# A minibinder interface on a DUF1893 domain-containing protein

The target is a DUF1893 domain-containing protein from unclassified Oscillospiraceae, and the sequence used may represent one domain of it. The binder is a 65-residue minibinder with three helices. All structures, and all gains, losses and neutral effects, are computational estimates rather than measurements.

Target sequence: MNTIENAKNELKTKELTFVAMGVNSTWEEADYHTGLLLNKLREDKNSLSGTVAAAHRIGRADALLLSYGGIRELFAEIISIPATEALRASGIKVTYEELVDVILPDRAPEAAALEQKCLDIRSAFQAYEFFDQLLPREEAAGKVCPCQAEEAAEA

Starting binder: SPPLSPAQRALLERYVEQFREYLLRVFPSERLRRSPYYDFLMEGFVEAAIAEIRREGAARRRRRQ

Folding the sequences together gives this model.
Amino acid sequence: MNTIENAKNELKTKELTFVAMGVNSTWEEADYHTGLLLNKLREDKNSLSGTVAAAHRIGRADALLLSYGGIRELFAEIISIPATEALRASGIKVTYEELVDVILPDRAPEAAALEQKCLDIRSAFQAYEFFDQLLPREEAAGKVCPCQAEEAAEA
Amino acid sequence: SPPLSPAQRALLERYVEQFREYLLRVFPSERLRRSPYYDFLMEGFVEAAIAEIRREGAARRRRRQ
């Protein structure tokens, strides 16, 4: 059985910055950043469903994506107010050591870069679609879609 | 908002360079660096860094008064 205490222990003992523990799978990252979560959800949206997660630093973009992935509970060492609002709106239990007004650029640079841009995004699905449009999607088997390589240019 | 001081602009430039180095480390793929996501992150980071630099400047002024 996976509890939030198990996830917190894994975070510390393995020197991770993110872990999500499910019944049949565990996802661990020593150097977590928001783009890794986006790619994880692209590969398998259900891989995080029902998991308990522990992380060092969570901003609103991370929270919206975790909500899209359907996690059950999150512990964060540092989390922003907008991130807690996104998680709670999806019924996800949130605990933390430190609550901040916004994620600071020196602590979680990618999360901070995304923080303000996600304030107007209200749904987890909108967030996923928004980010999925920005980062080119690899095909199944790892190829990039060539969106701009249409026949072109008969003017 | 008032323009950043020369010291604040220098600090911003250091933040941006550190962020660029961070992105090269965590996103080694050339695909990211050519993607709209990279530009989006750079824009957002600059905005966040400016906001933090301004917040620190205001806090210092209050402590001196």

The site combines a hydrophobic surface (target Pro109, Leu114, Phe130, Leu134 and Leu135) with charged groups (target Asp31, Glu110 and Lys117). Every substitution is in the binder, and each trial is compared with the baseline, the best design so far.

## Helix 3 and the loop leading into it

Trial 1 tests Ser35Val/Phe40Trp/Glu47Lys. Binder Ser35 rests on target Pro136, Phe40 sits against target Leu114, Lys117, Phe130 and Leu134, and Glu47 grazes target Lys117. Against the baseline, the variant's predicted binding is judged far worse. No reliable bound arrangement emerges. Tryptophan may be too bulky, and lysine may repel target Lys117, but the effects cannot be separated.

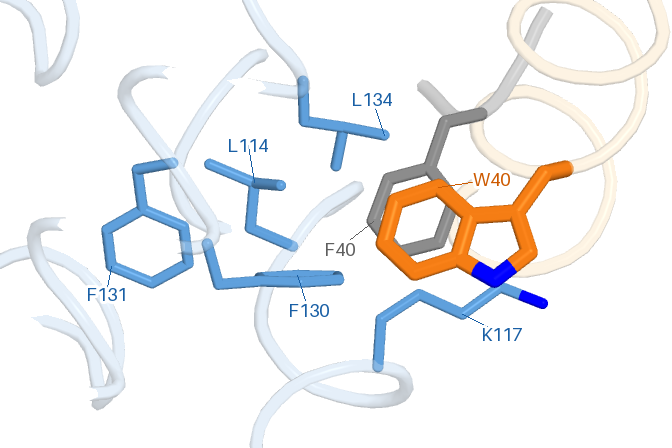
Phe40Trp is shown with target Leu114, Lys117, Phe130, Phe131 and Leu134, with the old side chain gray, the new one orange and target residues blue. Throughout, dashed lines are the polar contacts of just the one model drawn; the discussion ignores those that don't recur across predictions.

Trial 2 makes Glu43Asp/Ala49Ser. Binder Glu43 lies along target Lys117 and forms a salt bridge with it, while Ala49 just reaches target Pro105. Predicted binding shows essentially no change, and the baseline stays. Asp43 gives up the packing but keeps the salt bridge, suggesting that a shorter acidic side chain is enough here.

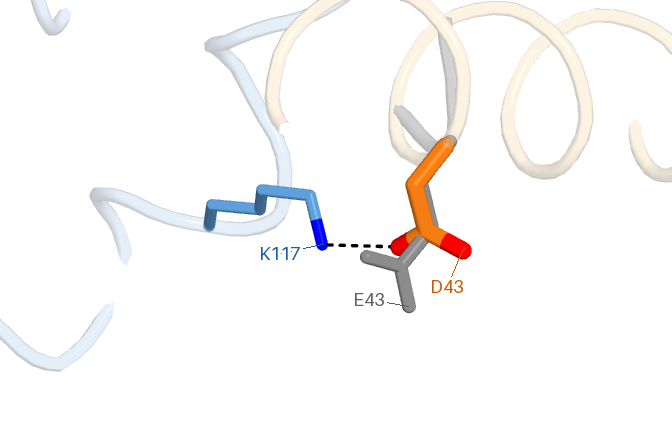
Glu43Asp is shown beside target Lys117.

Trial 3 introduces Gly44Phe/Glu47Asp. Binder Gly44 lightly contacts target Ala112, Ala113 and Lys117, and Glu47 grazes the same lysine. The variant is expected to bind far less avidly than the baseline. It cannot be placed on the target with confidence. Glycine probably lets the helices approach closely, leaving no room for a phenyl ring, although Glu47Asp may contribute.

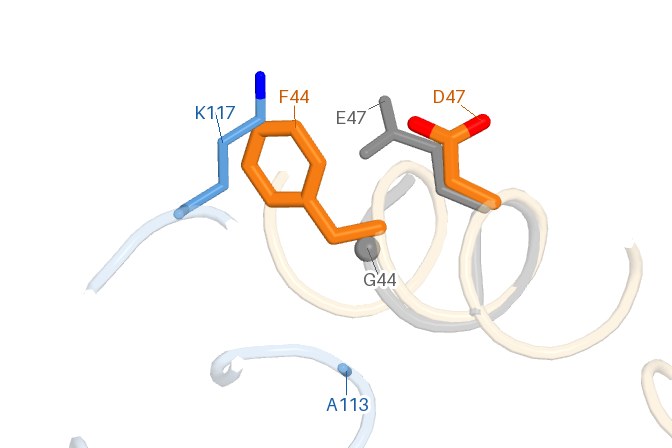
Gly44Phe/Glu47Asp is shown with target Ala113 and Lys117.

Trial 4 combines Ser35Val/Pro36Val/Arg55Trp. Binder Ser35 rests on target Pro136, while Pro36 and Arg55 brush target Leu134 and Leu104, respectively. Per the model, these substitutions probably impair recognition severely. Again there is no dependable complex to inspect. Serine and proline often favor the start of a helix, so the valines may disturb the entry to helix 3. Ser35Val also appears in trial 1, but neither trial isolates it.

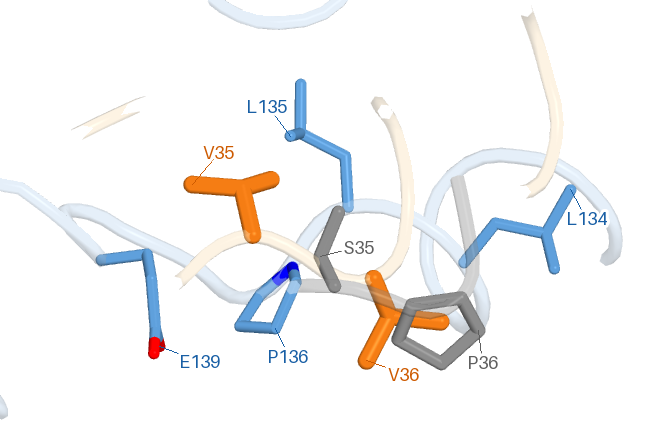
Ser35Val/Pro36Val is shown with target Leu134, Leu135, Pro136 and Glu139.

Trial 5 tests Glu43Ala/Phe45Leu. Binder Glu43 pairs with target Lys117, and Phe45 covers target Pro105 and Pro109. The net prediction is poorer binding, so the starting design remains the baseline. Ala43 has no lasting contact, and Leu45 meets target Pro109 and Ala113 but not Pro105. Binder Leu32 gains target Pro136, while binder Tyr37 loses its backbone hydrogen bond with target Leu134. Removal of the salt bridge, the aromatic ring or both could account for the decline.

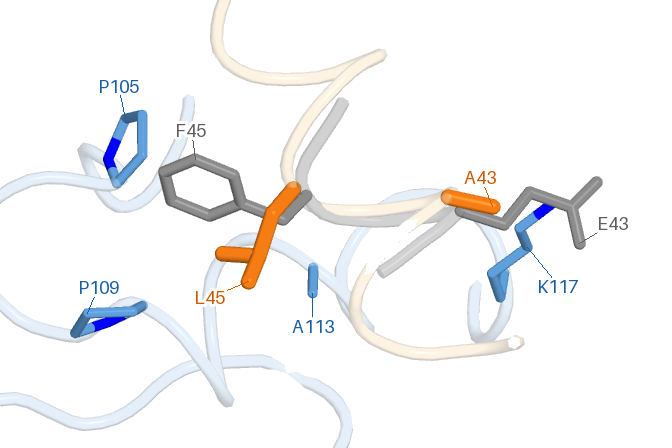
Glu43Ala/Phe45Leu is shown with target Pro105, Pro109, Ala113 and Lys117.

## From helix 1 to the start of helix 3

Trial 6 makes Val26Ile, where binder helix 1 leans on target His33. By the model's reckoning, the variant is a stronger binder, and it becomes the baseline. Ile26 keeps the same partner. Elsewhere, binder Tyr15 and Ala48 gain packing against target Asp106 and Ala112, respectively. Binder Tyr22 and Phe27 lose theirs against target Pro109 and Glu110, and Tyr37 loses its backbone bond to target Leu134. The extra methylene may change how the binder settles, but this mixed exchange gives no clear explanation.

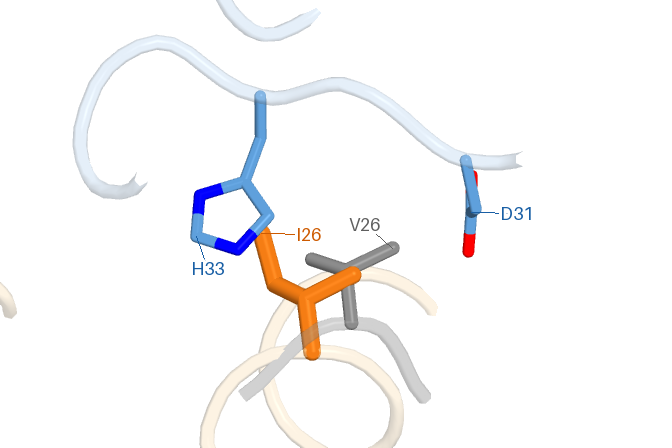
Val26Ile is shown with target Asp31 and His33, with the old binder laid onto the new pose.

Trial 7 introduces Glu30Pro/Pro36Gln. Binder Glu30, in helix 2, has no persistent target contact, and Pro36 brushes target Leu134. Set against the baseline, computed binding is about equivalent, and neither substitution is kept. Pro30 finds no steady partner, while Gln36 sits more fully against target Leu134 with no evident net benefit.

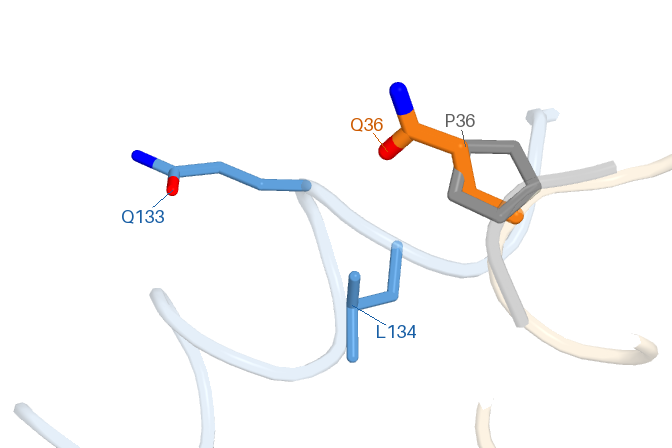
Pro36Gln is shown with target Gln133 and Leu134.

Trial 8 tests Tyr37Phe. Binder Tyr37, early in helix 3, hydrogen-bonds to target Glu110 and nestles against target Phe131, Leu134 and Leu135. Predicted binding moves sharply downward. Phe37 retains target Leu134 and Leu135 but loses the hydrogen bond and target Phe131. Binder Tyr15 also loses target Asp106, and new packing by binder Tyr22, Leu32 and Glu43 does not compensate. Since only a hydroxyl is removed, the likely cause is a target carboxylate left without its partner in largely nonpolar surroundings.

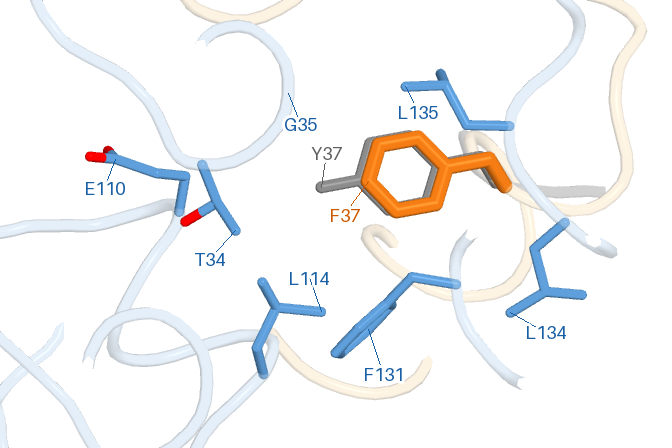
Tyr37Phe is shown with nearby target residues, including Glu110, Phe131, Leu134 and Leu135.

Trial 9 combines Phe19Leu/Pro36Ala. Binder Phe19, in helix 1, lies against target Pro109 and Glu110, and Pro36 skims target Leu134. The variant is expected to bind less avidly than the baseline. Leu19 only grazes target Pro109, which binder Tyr22 now contacts, and Ala36 stays marginal. Aromatic rings pack well against proline, so losing the ring is a plausible cause, though Pro36Ala may share responsibility.

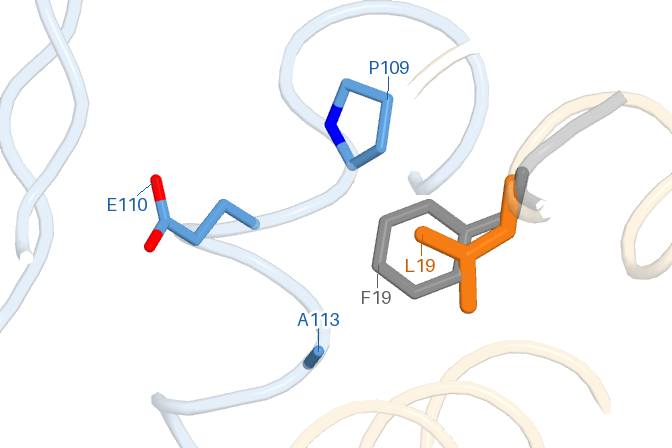
Phe19Leu is shown with target Pro109, Glu110 and Ala113.

Trial 10 makes Ser29Ile in the binder loop after helix 1, where serine has no lasting target contact. The model suggests that this impairs recognition. Ile29 also lacks a steady partner, but the binder shifts on the target. Direct contacts do not explain the result; a branched hydrophobic residue may suit this loop's shape less well.

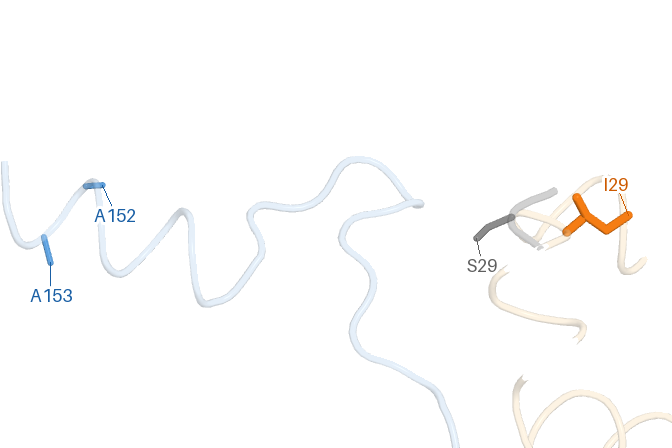
Ser29Ile is shown with target Ala152 and Ala153.

Trial 11 introduces Pro36Leu/Ala49Gly, at helix 3 positions that lightly touch target Leu134 and Pro105, respectively. The computed result is poorer binding. Leu36 now presses against target Leu134, and Gly49 remains marginal. Binder Tyr22 and Leu41 gain packing and Tyr37 recovers its backbone bond, while Tyr15 loses target Asp106. Glycine may destabilize the helix enough to outweigh the added contacts, but its effect is not isolated.

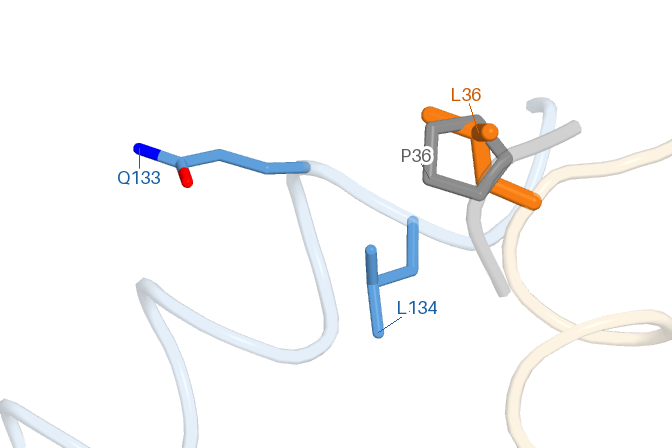
Pro36Leu is shown with target Gln133 and Leu134.

Trial 12 tests Tyr37Leu/Ala48Ser. Binder Tyr37 bonds to target Glu110 amid hydrophobic neighbors, and Ala48 rests on target Ala112. The model rates the variant a far weaker binder than the baseline. No trustworthy complex results. Leucine lacks both ring and hydroxyl, so the outcome agrees with trial 8, although a polar serine facing target Ala112 could add to the loss.

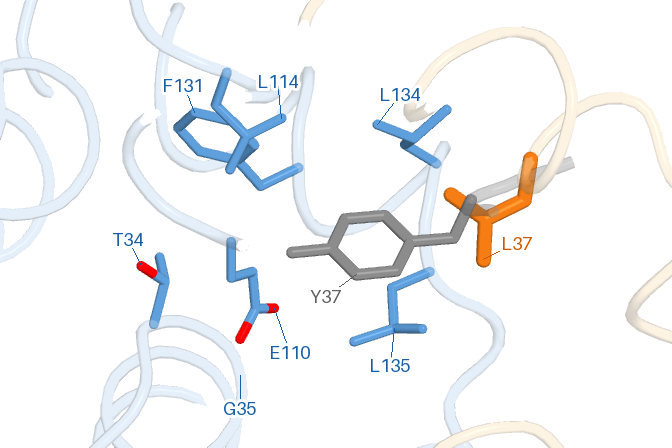
Tyr37Leu is shown with nearby target residues, including Glu110, Leu114, Phe131 and Leu134.

## Along helices 1 and 3 and the adjoining loops

Trial 13 makes Glu21Arg at a helix 1 position with no persistent target contact. Its modelled binding is judged about equal to the baseline, which still carries only Val26Ile. Arg21 likewise finds no partner, which probably explains why the charge reversal is tolerated.

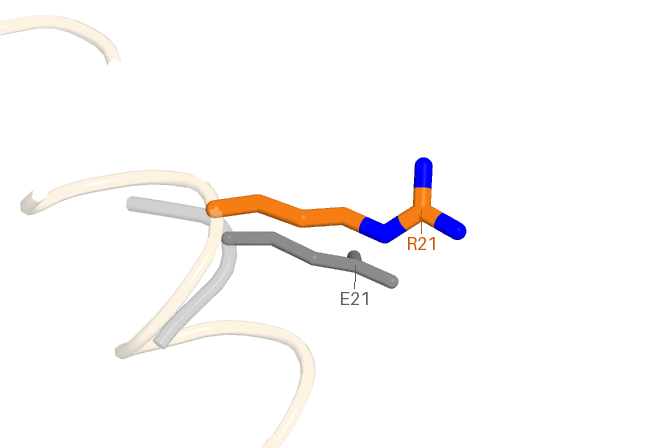
Glu21Arg is shown with no target residue close enough to be drawn.

Trial 14 combines Tyr15Phe/Glu52Ile. Binder Tyr15 contacts target Asp106, and Glu52 lies against target Leu104 and Pro105. The direction of predicted binding is downward. Ile52 keeps those partners and adds target Val102, and binder Tyr22 and Glu43 gain packing, but Phe15 scarcely reaches target Asp106. The tyrosine hydroxyl may suit that acidic loop residue, though replacing the glutamate could also carry a cost.

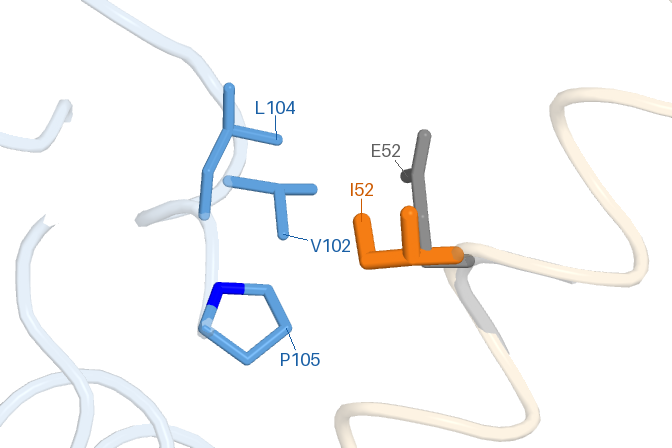
Glu52Ile is shown with target Val102, Leu104 and Pro105.

Trial 15 introduces Phe40Leu/Phe45Tyr in helix 3. Binder Phe40 contacts target Leu114, Lys117, Phe130 and Leu134, and Phe45 covers target Pro105, Pro109 and Ala113. The variant is expected to bind more avidly than the baseline and replaces it. Leu40 gives up only target Leu134, and Tyr45 keeps the ring's contacts. Target Leu134 now packs with binder Pro36 and regains its backbone bond with binder Tyr37, while binder Leu41 meets target Glu110. The smaller leucine may let the helix seat more closely, but either substitution could be responsible.

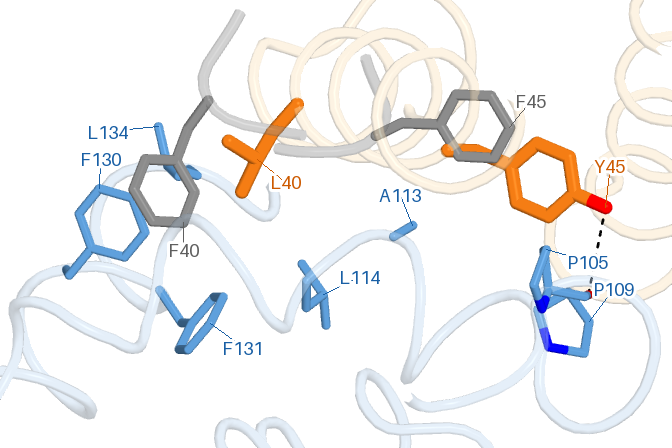
Phe40Leu/Phe45Tyr is shown with target Pro105, Pro109, Ala113, Leu114, Phe130, Phe131 and Leu134.

Trial 16 tests Ser5Thr/Glu21Arg/Phe27Leu. Binder Ser5 and Glu21 have no lasting target contacts, and Phe27, in the loop after helix 1, rests on target Leu135. Per the model, the combination probably enhances recognition, and it becomes the baseline. Thr5 and Arg21 remain without partners, Leu27 only skims target Leu135, and binder Leu41 loses target Glu110. These contacts do not explain the gain. Glu21Arg alone is neutral in trial 13, which tentatively points to the other substitutions.

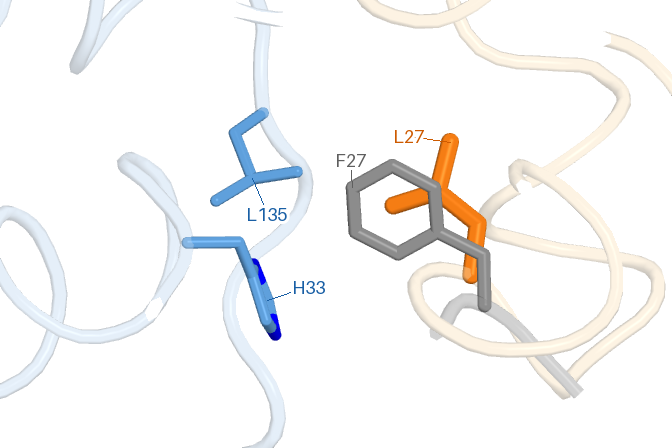
Phe27Leu is shown with target His33 and Leu135.

## The whole interface

The best design comes from trial 16 and carries Ser5Thr/Glu21Arg/Val26Ile/Phe27Leu/Phe40Leu/Phe45Tyr. It is predicted to bind far better than the starting design, and its interface is modelled with confidence.

Final binder: SPPLTPAQRALLERYVEQFRRYLLRILPSERLRRSPYYDLLMEGYVEAAIAEIRREGAARRRRRQ

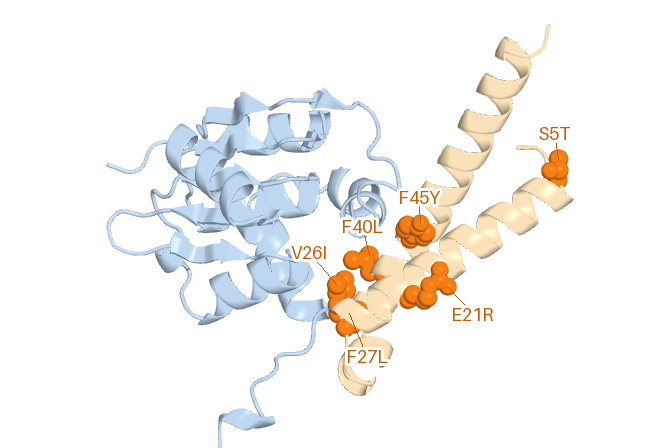
The final complex is shown with the target pale blue, the binder pale orange and side chains that differ from the start as orange spheres.

Most clearly, the predictions favor tyrosine at binder position 37, with its hydroxyl bonded to target Glu110 and its ring against target Phe131, Leu134 and Leu135. They also favor isoleucine over valine at position 26, against target His33.

Combined substitutions give less direct support for aromatic rings at binder positions 19 and 45 over target Pro109, tyrosine at 15 beside target Asp106, and leucine at 40 against target Leu114 and Phe130. They likewise point to an acidic residue at binder position 43 for target Lys117, and to glycine at 44 and alanine at 48, where the helices meet.

The predictions argue against removing the hydroxyl of binder Tyr37 or placing isoleucine at loop position 29. With less certainty, they disfavor added bulk at 40 or 44, valine at 35, lysine at 47 and glycine at 49. Overall, they favor a close fit that keeps its polar partners, since added hydrophobic contact does not reliably improve predicted binding.